# Mutating a minibinder against bacterial signal peptidase I

The target is bacterial signal peptidase I.

Target sequence: MSQIQSPTLFDLVLWIFRRRHRFQIEGLSMLPTLKDGDEVLIDRSAYQRSQPQINDLVILRHPHQPNFYLIKRITAIESQGQTCFVEGDNREASTDSNHFGWISQGLLVGKVTSLFL

Starting binder: DKFTPAEQTAALEILQAVVSPEELRILLKYGQPDNPDYRELAAAPGPSRDVRISPANPDRTPEEEALHQRGLAIRQRFIDAYDAWLARARAQ

Structure prediction before any mutation:
């Protein structure tokens, strides 16, 4: 299982300057990696100059319900299509690419860089 | 959005100098500005919502609103101090 980093003091500075954005986890789809109520920091600009990578933990817009945001892990990437297969770490509690298929990189909101607390 | 090593060091020193540990707790819990770009995330119904923007609280009590405003003031004090340092550093 990929691990998520604990925050450094400088991560707080980045959050204060809005270079990191803070999201709270709801539900059980990422157990045991993230539990309900955990908070994470994301880098919204991570994929402006870098490609998504397998094992990145990402926040994405739901492909069919645009007001819903999901947190998932990238488990496969199509190299030319800029598309990703995403899965929750808790397969029994996750609605993900096993249900809605591959998603465009354009749906990625950002890369999770650390826990907040 | 990269900080130079000097900027990173200054930011950490200034944070520790102008924000007490108690003020840091208030800043962390109450001091995130409301972000209208993310407000819609918290309200949508549906089976697949995994996240919300933190610390979203559109229904703050008057006491919570006072703490929010104090958190914002602490945040701004740090930003102002860092910006003053940065302006001086760039003038050299």
């Amino acid at each position: 299982m990929s691990q998520i980093q604990s925050p450094t003091l400088f991560d707080l500075v980045l959050w204060i300057f809005r270079r990191r954005h803070r999201f709270q986890i709801e539900g059980l789809s990422m157990l045991p990696t993230l539990k309900d109520g955990d908070e994470v920091l994301i880098d919204r600009s991570a994929y402006q100059r870098s490609q998504p990578q397998i094992n990145d933990l990402v926040i994405l817009r739901h492909p069919h319900q645009p007001n819903f945001y999901l947190i998932k892990r990238i488990t496969a990437i199509e190299s030319q299509g800029q598309t990703c297969f995403v899965e929750g770490d808790n397969r029994e509690a996750s609605t993900d690419s096993n249900h809605f298929g591959w998603i465009s990189q354009g749906l990625l909101v950002g890369k999770v860089t650390s826990l907040f607390l | 959005d990269k900080f130079t090593p000097a900027e990173q060091t200054a930011a950490l020193e200034i944070l520790q100098a102008v924000v007490s540990p108690e003020e840091l707790r208030i800043l962390l819990k109450y001091g995130q500005p409301d972000n209208p770009d993310y407000r819609e995330l918290a309200a949508a119904p549906g089976p697949s919502r995994d996240v919300r923007i933190s610390p979203a609280n559109p229904d703050r009590t008057p006491e919570e609103e006072a703490l929010h405003q104090r958190g914002l003031a602490i945040r701004q004090r740090f930003i102002d101090a860092y910006d003053a340092w940065l302006a001086r550093a760039r003038a050299q």

All structures and effects on binding described here come from computation, not from measurement.

## 1. L27W + R52K

L27W + R52K is predicted to bind far more weakly than the starting design, our first reference. In that design, L27 in binder helix 2 rests against target W15 and I16. R52, on the binder's strand, pairs its backbone with target Q24 and forms a salt bridge with target E26.

The mutant cannot be placed reliably, so its contacts are unknown. Tryptophan may crowd the target helix, or the shorter lysine may hold E26 less well.

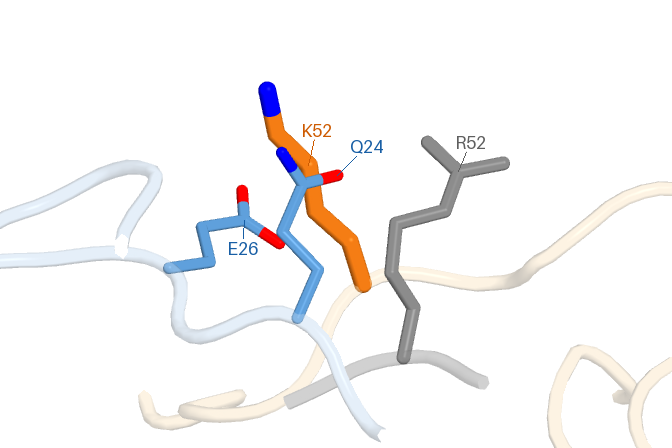
R52K beside target Q24 and E26, with the old side chain in gray, the new one in orange and target residues in blue. These views use one predicted model apiece and draw its polar contacts as dashes; the text goes by what most predictions agree on, which may be fewer bonds.

## 2. S54R + Y82F

S54R + Y82F is expected to reduce affinity. The small binder loop residue S54 hydrogen bonds to target E39 and to the backbones of target R22 and Q24. Arginine trades this network for a salt bridge with E39 and brings positive charge close to R22. Binder D50 also loses its bond to the target I71 backbone.

In helix 3, F82 touches target F17 as tyrosine does, so position 54 is the likelier source of the loss.

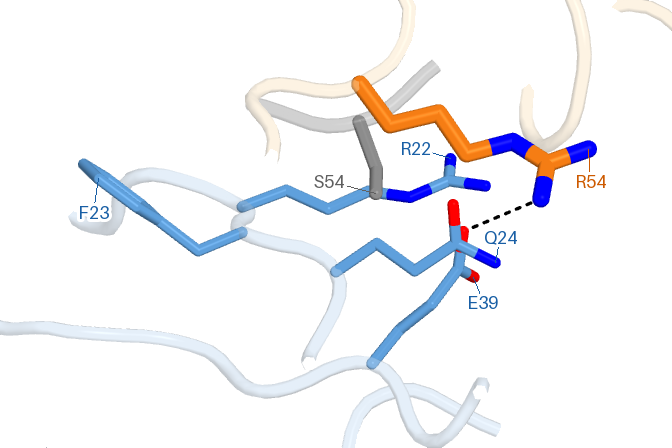
S54R among target R22, F23, Q24 and E39.

## 3. F3R + V51L

F3R + V51L is predicted to destabilize the complex severely. In the reference, binder loop residue F3 covers target F10, L14 and F17, while strand residue V51 nestles among target F23, I25, I59, Y69 and I71.

No trustworthy arrangement emerges for the mutant. Arginine plausibly suits the first hydrophobic patch poorly, and leucine, larger than valine and less inclined to form strands, may misfit the second.

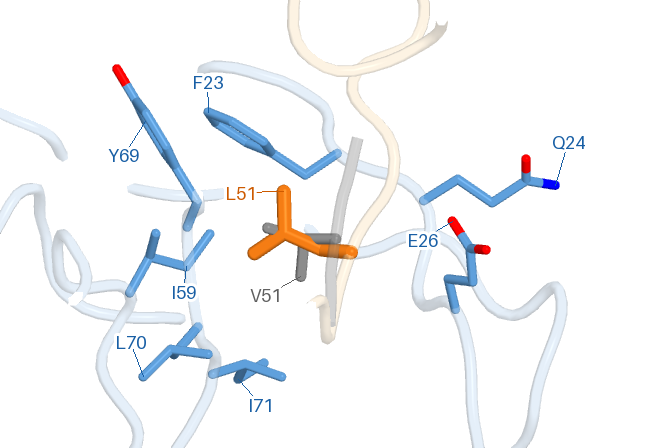
V51L with surrounding target residues, including F23, I59, Y69 and I71.

## 4. Q32D + I53P

With Q32D + I53P, the modelled interface improves. Aspartate at binder loop position 32 keeps glutamine's hydrogen bond and packing with target W15, and adds a salt bridge to target R22. On the strand, proline retains isoleucine's contact with target F23 and also reaches target Y69.

The charge pair could help, as could a proline ring that restricts the backbone to a suitable shape. Both mutations are carried forward in the new reference.

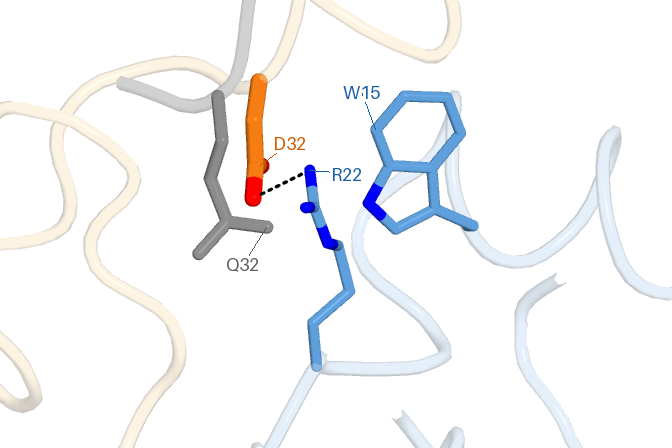
Q32D next to target W15 and R22.

## 5. D32E + R75E

D32E + R75E is predicted to diminish binding. The longer E32 preserves the binder's links to target W15 and R22. In helix 3, R75 hydrogen bonds to the backbone of target I16 but lies near the similarly charged target R18. E75 gains a salt bridge with R18 and gives up the backbone bond, while binder Y38 loses its packing against target H21.

That backbone bond may be worth more than an exposed charge pair, although D32E could share the blame.

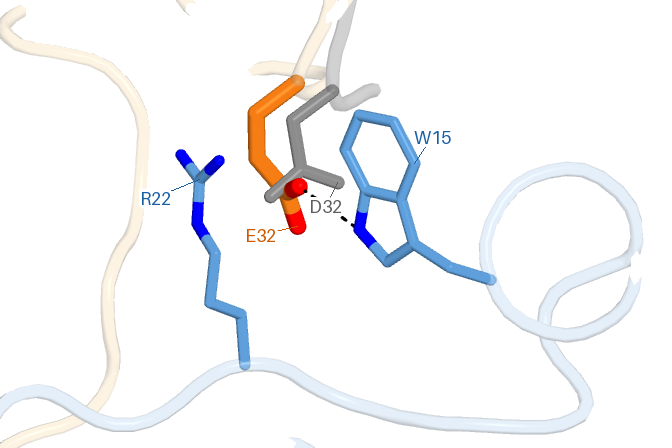
D32E alongside target W15 and R22.

## 6. D32E + R75Y

The modelled interface deteriorates sharply with D32E + R75Y. Binder E32 still pairs with target R22 but no longer hydrogen bonds to target W15. Y75 leans on target I16 without bonding to its backbone. Binder L27 and I79 also lose touch with target W15 and I16, respectively.

Since mutant 5 also carries D32E, tyrosine looks less suitable than glutamate at 75, perhaps because its ring disturbs the neighboring packing.

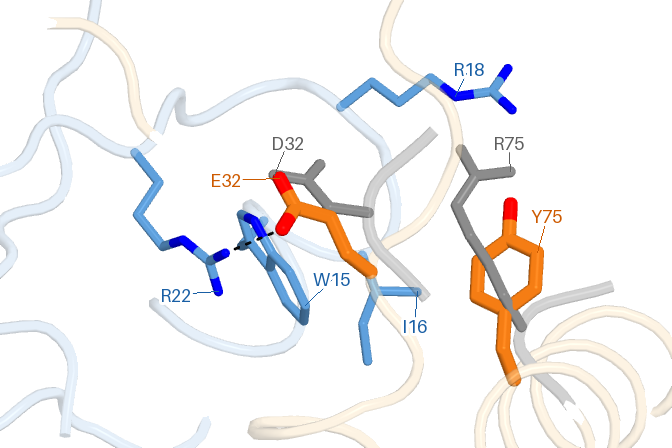
D32E and R75Y with target W15, I16, R18 and R22.

## 7. L28K + F78W

L28K + F78W is predicted to bind more weakly. L28 in binder helix 2 sits among target L12, W15 and F116. Lysine leaves W15, though it gains hydrogen bonds with target R22 and the L117 backbone. In helix 3, W78 meets the same target residues as phenylalanine: V13, I16 and F17.

Binder L15, L27 and I79 each lose contact with part of the target helix, suggesting that the new polar bonds do not repay the disturbed hydrophobic fit.

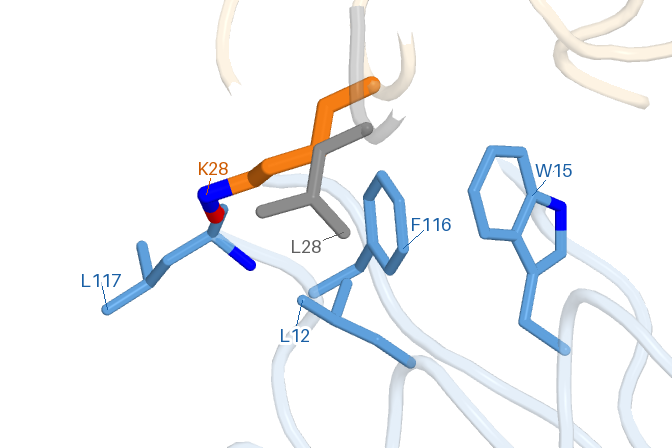
L28K near target L12, W15, F116 and L117.

## 8. P33Q + I79F

P33Q + I79F is expected to reduce affinity greatly. Binder loop residue P33 only grazes target R18, and glutamine finds no lasting partner. F79 in helix 3 keeps isoleucine's contacts with target I16 and F17.

Further away, binder F3 and L12 shift from target F10 to V13, and binder A11 from target V13 to F17. The bulkier ring may displace the target helix, or losing proline may loosen the binder loop.

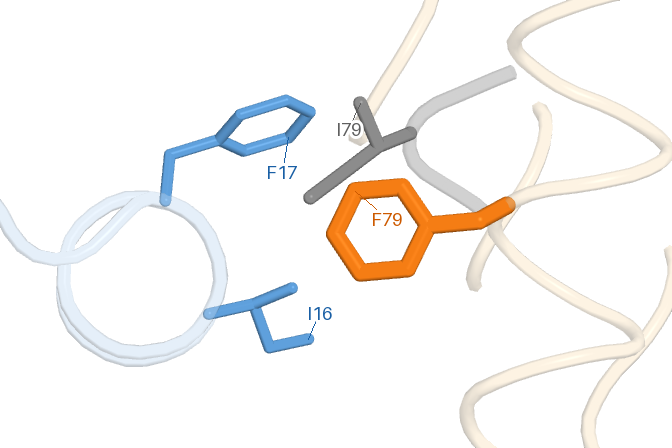
I79F against target I16 and F17.

## 9. L15I + Y38D

L15I + Y38D leaves predicted binding essentially unchanged, so the reference stays. In binder helix 1, either side chain at 15 touches target L9. Loop residue Y38 hydrogen bonds to target H21 and lies against H21 and F23, whereas aspartate forms a salt bridge with target R44 and a hydrogen bond with target Y69. The new polar contacts may roughly offset the lost aromatic ones.

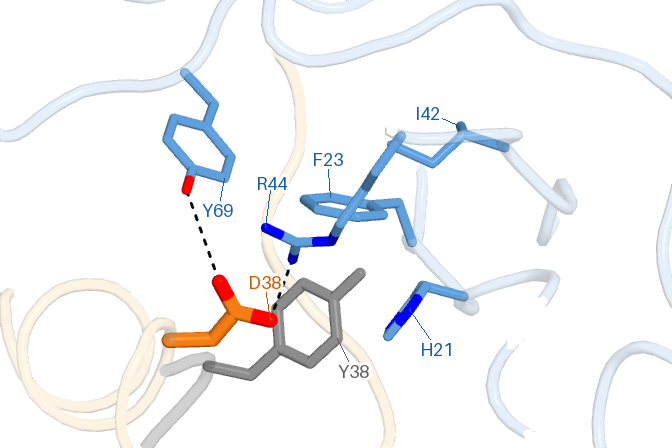
Y38D with target H21, F23, I42, R44 and Y69.

## 10. R49K + I79L

R49K + I79L is expected to have little effect on affinity and is not kept. Lysine at binder loop position 49 preserves both the charge and the contact with target F68. L79 holds on to target F17 but lets go of I16, and binder F78 loses target V13. These conservative replacements appear tolerable despite the somewhat thinner packing on the target helix.

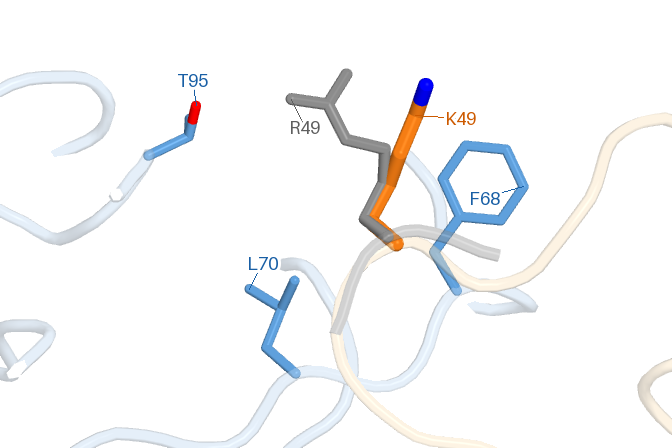
R49K near target F68, L70 and T95.

## 11. L15Y + Y38E

L15Y + Y38E is predicted to destabilize the complex. Binder Y15 still meets target L9, while E38 exchanges target H21 and F23 for a salt bridge with target R44.

This resembles mutant 9, except that glutamate lacks aspartate's hydrogen bond to target Y69. Either that missing bond or the bulk of tyrosine at 15 could account for the difference.

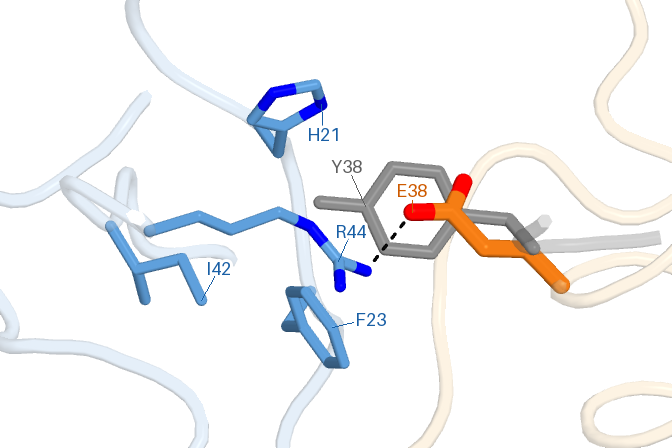
Y38E among target H21, F23, I42 and R44.

## 12. R52S + I79W

R52S + I79W is predicted to diminish binding drastically. Serine keeps the binder strand's backbone pairing with target Q24, but replaces the salt bridge to target E26 with a hydrogen bond. W79 has no persistent hold on target I16 or F17, and binder A11 and F78 both part from target V13.

Together with mutants 8 and 10, this suggests that position 79 prefers aliphatic side chains to rings, though losing R52 may matter just as much.

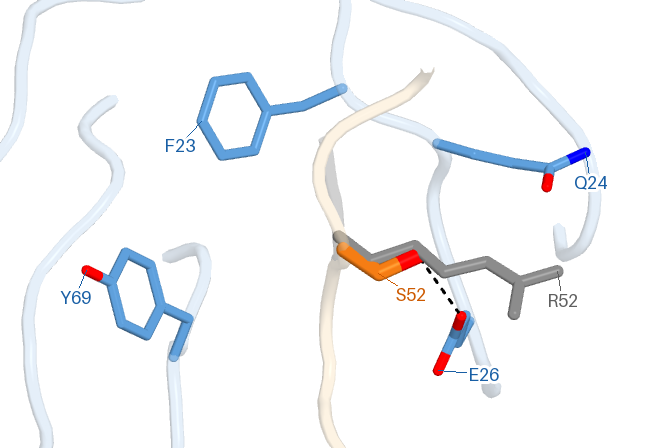
R52S with target F23, Q24, E26 and Y69.

## 13. L12V + P47E

L12V + P47E is predicted to bind more tightly and becomes the reference. In binder helix 1, the smaller valine contacts target L9 and F10 just as leucine does. Loop position 47 only brushes target F68 before and after, and binder L15 loses its contact with target L9.

The contacts do not explain this gain. An easier fit for valine or a less constrained loop is possible, but speculative.

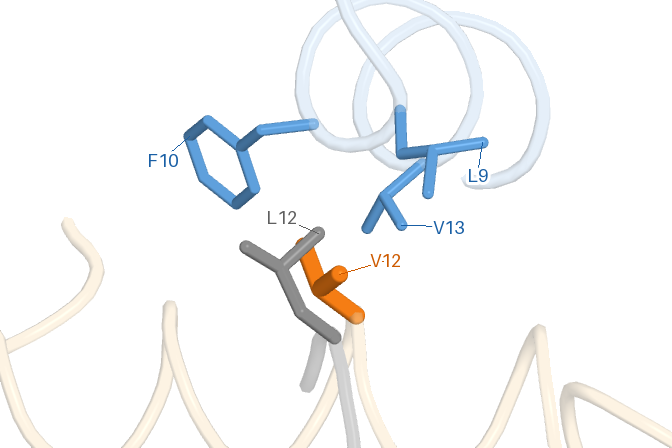
L12V beside target L9, F10 and V13.

## 14. K2D + D37E

With K2D + D37E, the modelled interface is about as good as the new reference, and neither mutation is kept. Both binder loop positions start without a stable partner on the target. D2 now makes glancing contact with target R19, and the longer E37 reaches target R44 for a salt bridge. Surface charge pairs compete with water, which may be why this one brings no evident benefit.

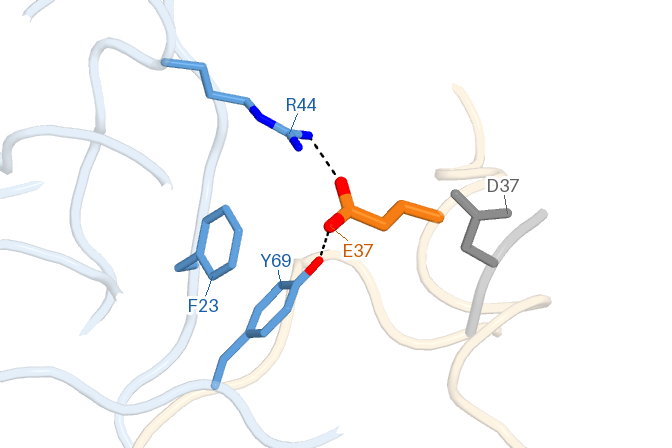
D37E near target F23, R44 and Y69.

## 15. K2D + D32Q

K2D + D32Q is predicted to bind about as tightly as the reference, which stands. Binder D2 here forms a salt bridge with target R19. Restoring Q32 removes the salt bridge to target R22, but glutamine lies against that residue and hydrogen bonds to target W15.

D32 thus seems dispensable in this setting. That hints at a contribution from I53P in mutant 4, although D2 might be compensating here.

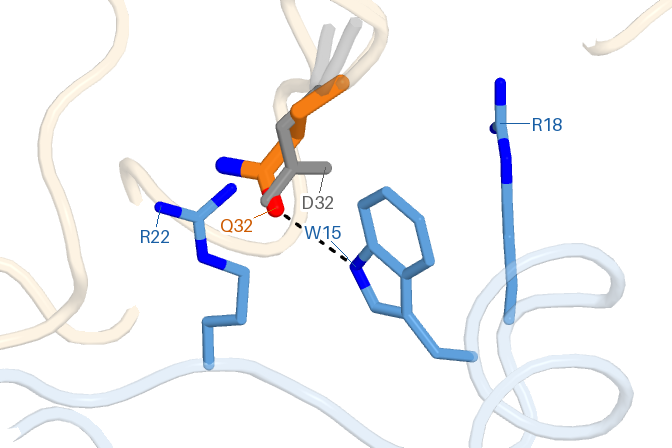
D32Q with target W15, R18 and R22.

## 16. K2D + N35D

Expected affinity holds level with K2D + N35D, so the reference is unchanged. Binder loop residue N35 has no regular target contact, whereas aspartate settles against target R18 in a salt bridge. D2 only skims target R19, and binder S54 loses its hydrogen bond to the target Q24 backbone. The gain and loss may cancel, or both may be minor.

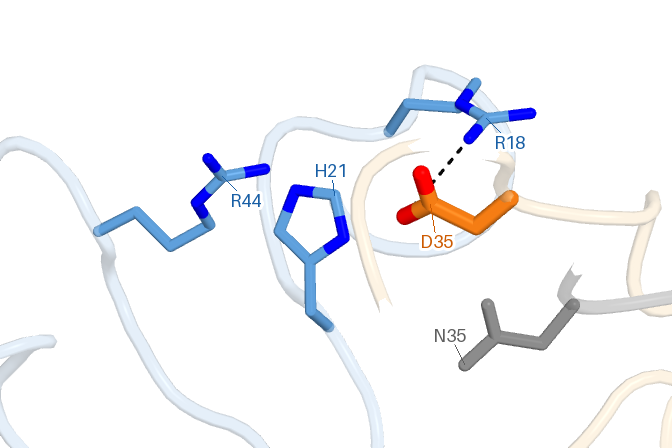
N35D near target R18, H21 and R44.

## 17. N35D + D37E

N35D + D37E is predicted neither to stabilize nor to destabilize the complex appreciably, and is not carried forward. Both previously unengaged binder positions form salt bridges, D35 with target R18 and E37 with target R44, while binder R49 slips off target F68. Even in combination, these charge pairs appear to add little.

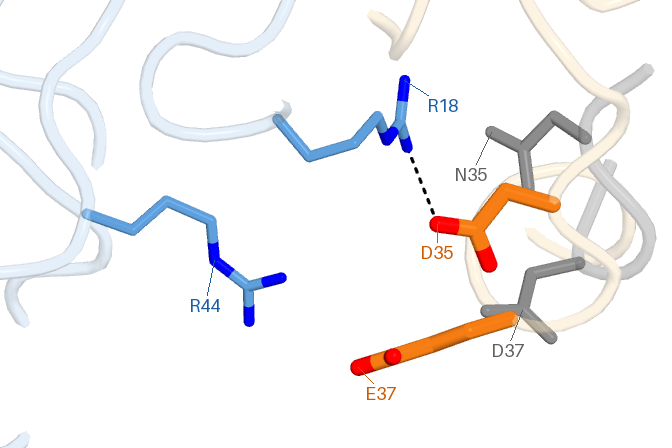
N35D and D37E with target R18 and R44.

## The best design and what the target wants

The best design overall is mutant 13, which carries L12V + Q32D + P47E + I53P and is predicted to bind far more tightly than the start.

Final binder: DKFTPAEQTAAVEILQAVVSPEELRILLKYGDPDNPDYRELAAAPGESRDVRPSPANPDRTPEEEALHQRGLAIRQRFIDAYDAWLARARAQ

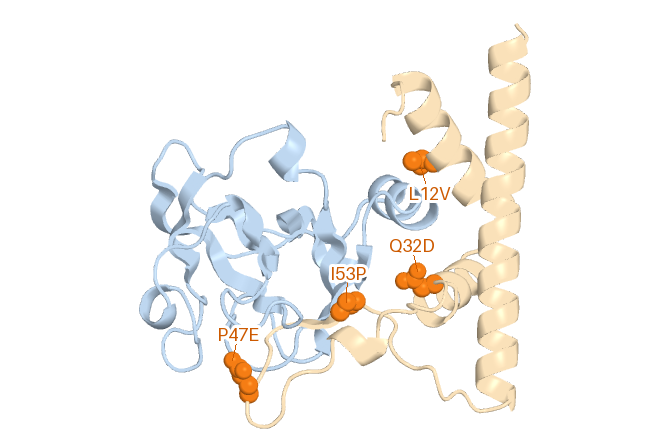
The whole final complex, with the target in pale blue, the binder in pale orange and side chains that differ from the start as orange spheres.

The predictions favor a binder that grips two surfaces, although the paired mutations make each single-position preference an inference. One surface is the target's hydrophobic helix from L9 to F17, covered by binder F3, A11, V12, L27, L28, F78, I79 and Y82. Snug, largely nonpolar side chains suit it, with isoleucine or leucine at 79 and an arginine at 75 that bonds to the target I16 backbone.

The other is the target's strand edge from R22 to E26, paired with binder residues 50 to 54. Here the favored pattern is an acidic D50 for target K72, a compact V51 for the hydrophobic cluster, a basic R52 for target E26, P53 against target F23, and a small, hydrogen-bonding S54. Beside target W15 and R22, binder position 32 appears to accept aspartate or glutamine.

The predictions argue against larger rings at binder positions 27, 78 and 79, positive charge at the hydrophobic positions 3 and 28, and extra bulk at 51 or 54. Added salt bridges to target R18, R19 and R44 bring no clear predicted gain, so hydrophobic fit and backbone hydrogen bonds deserve priority.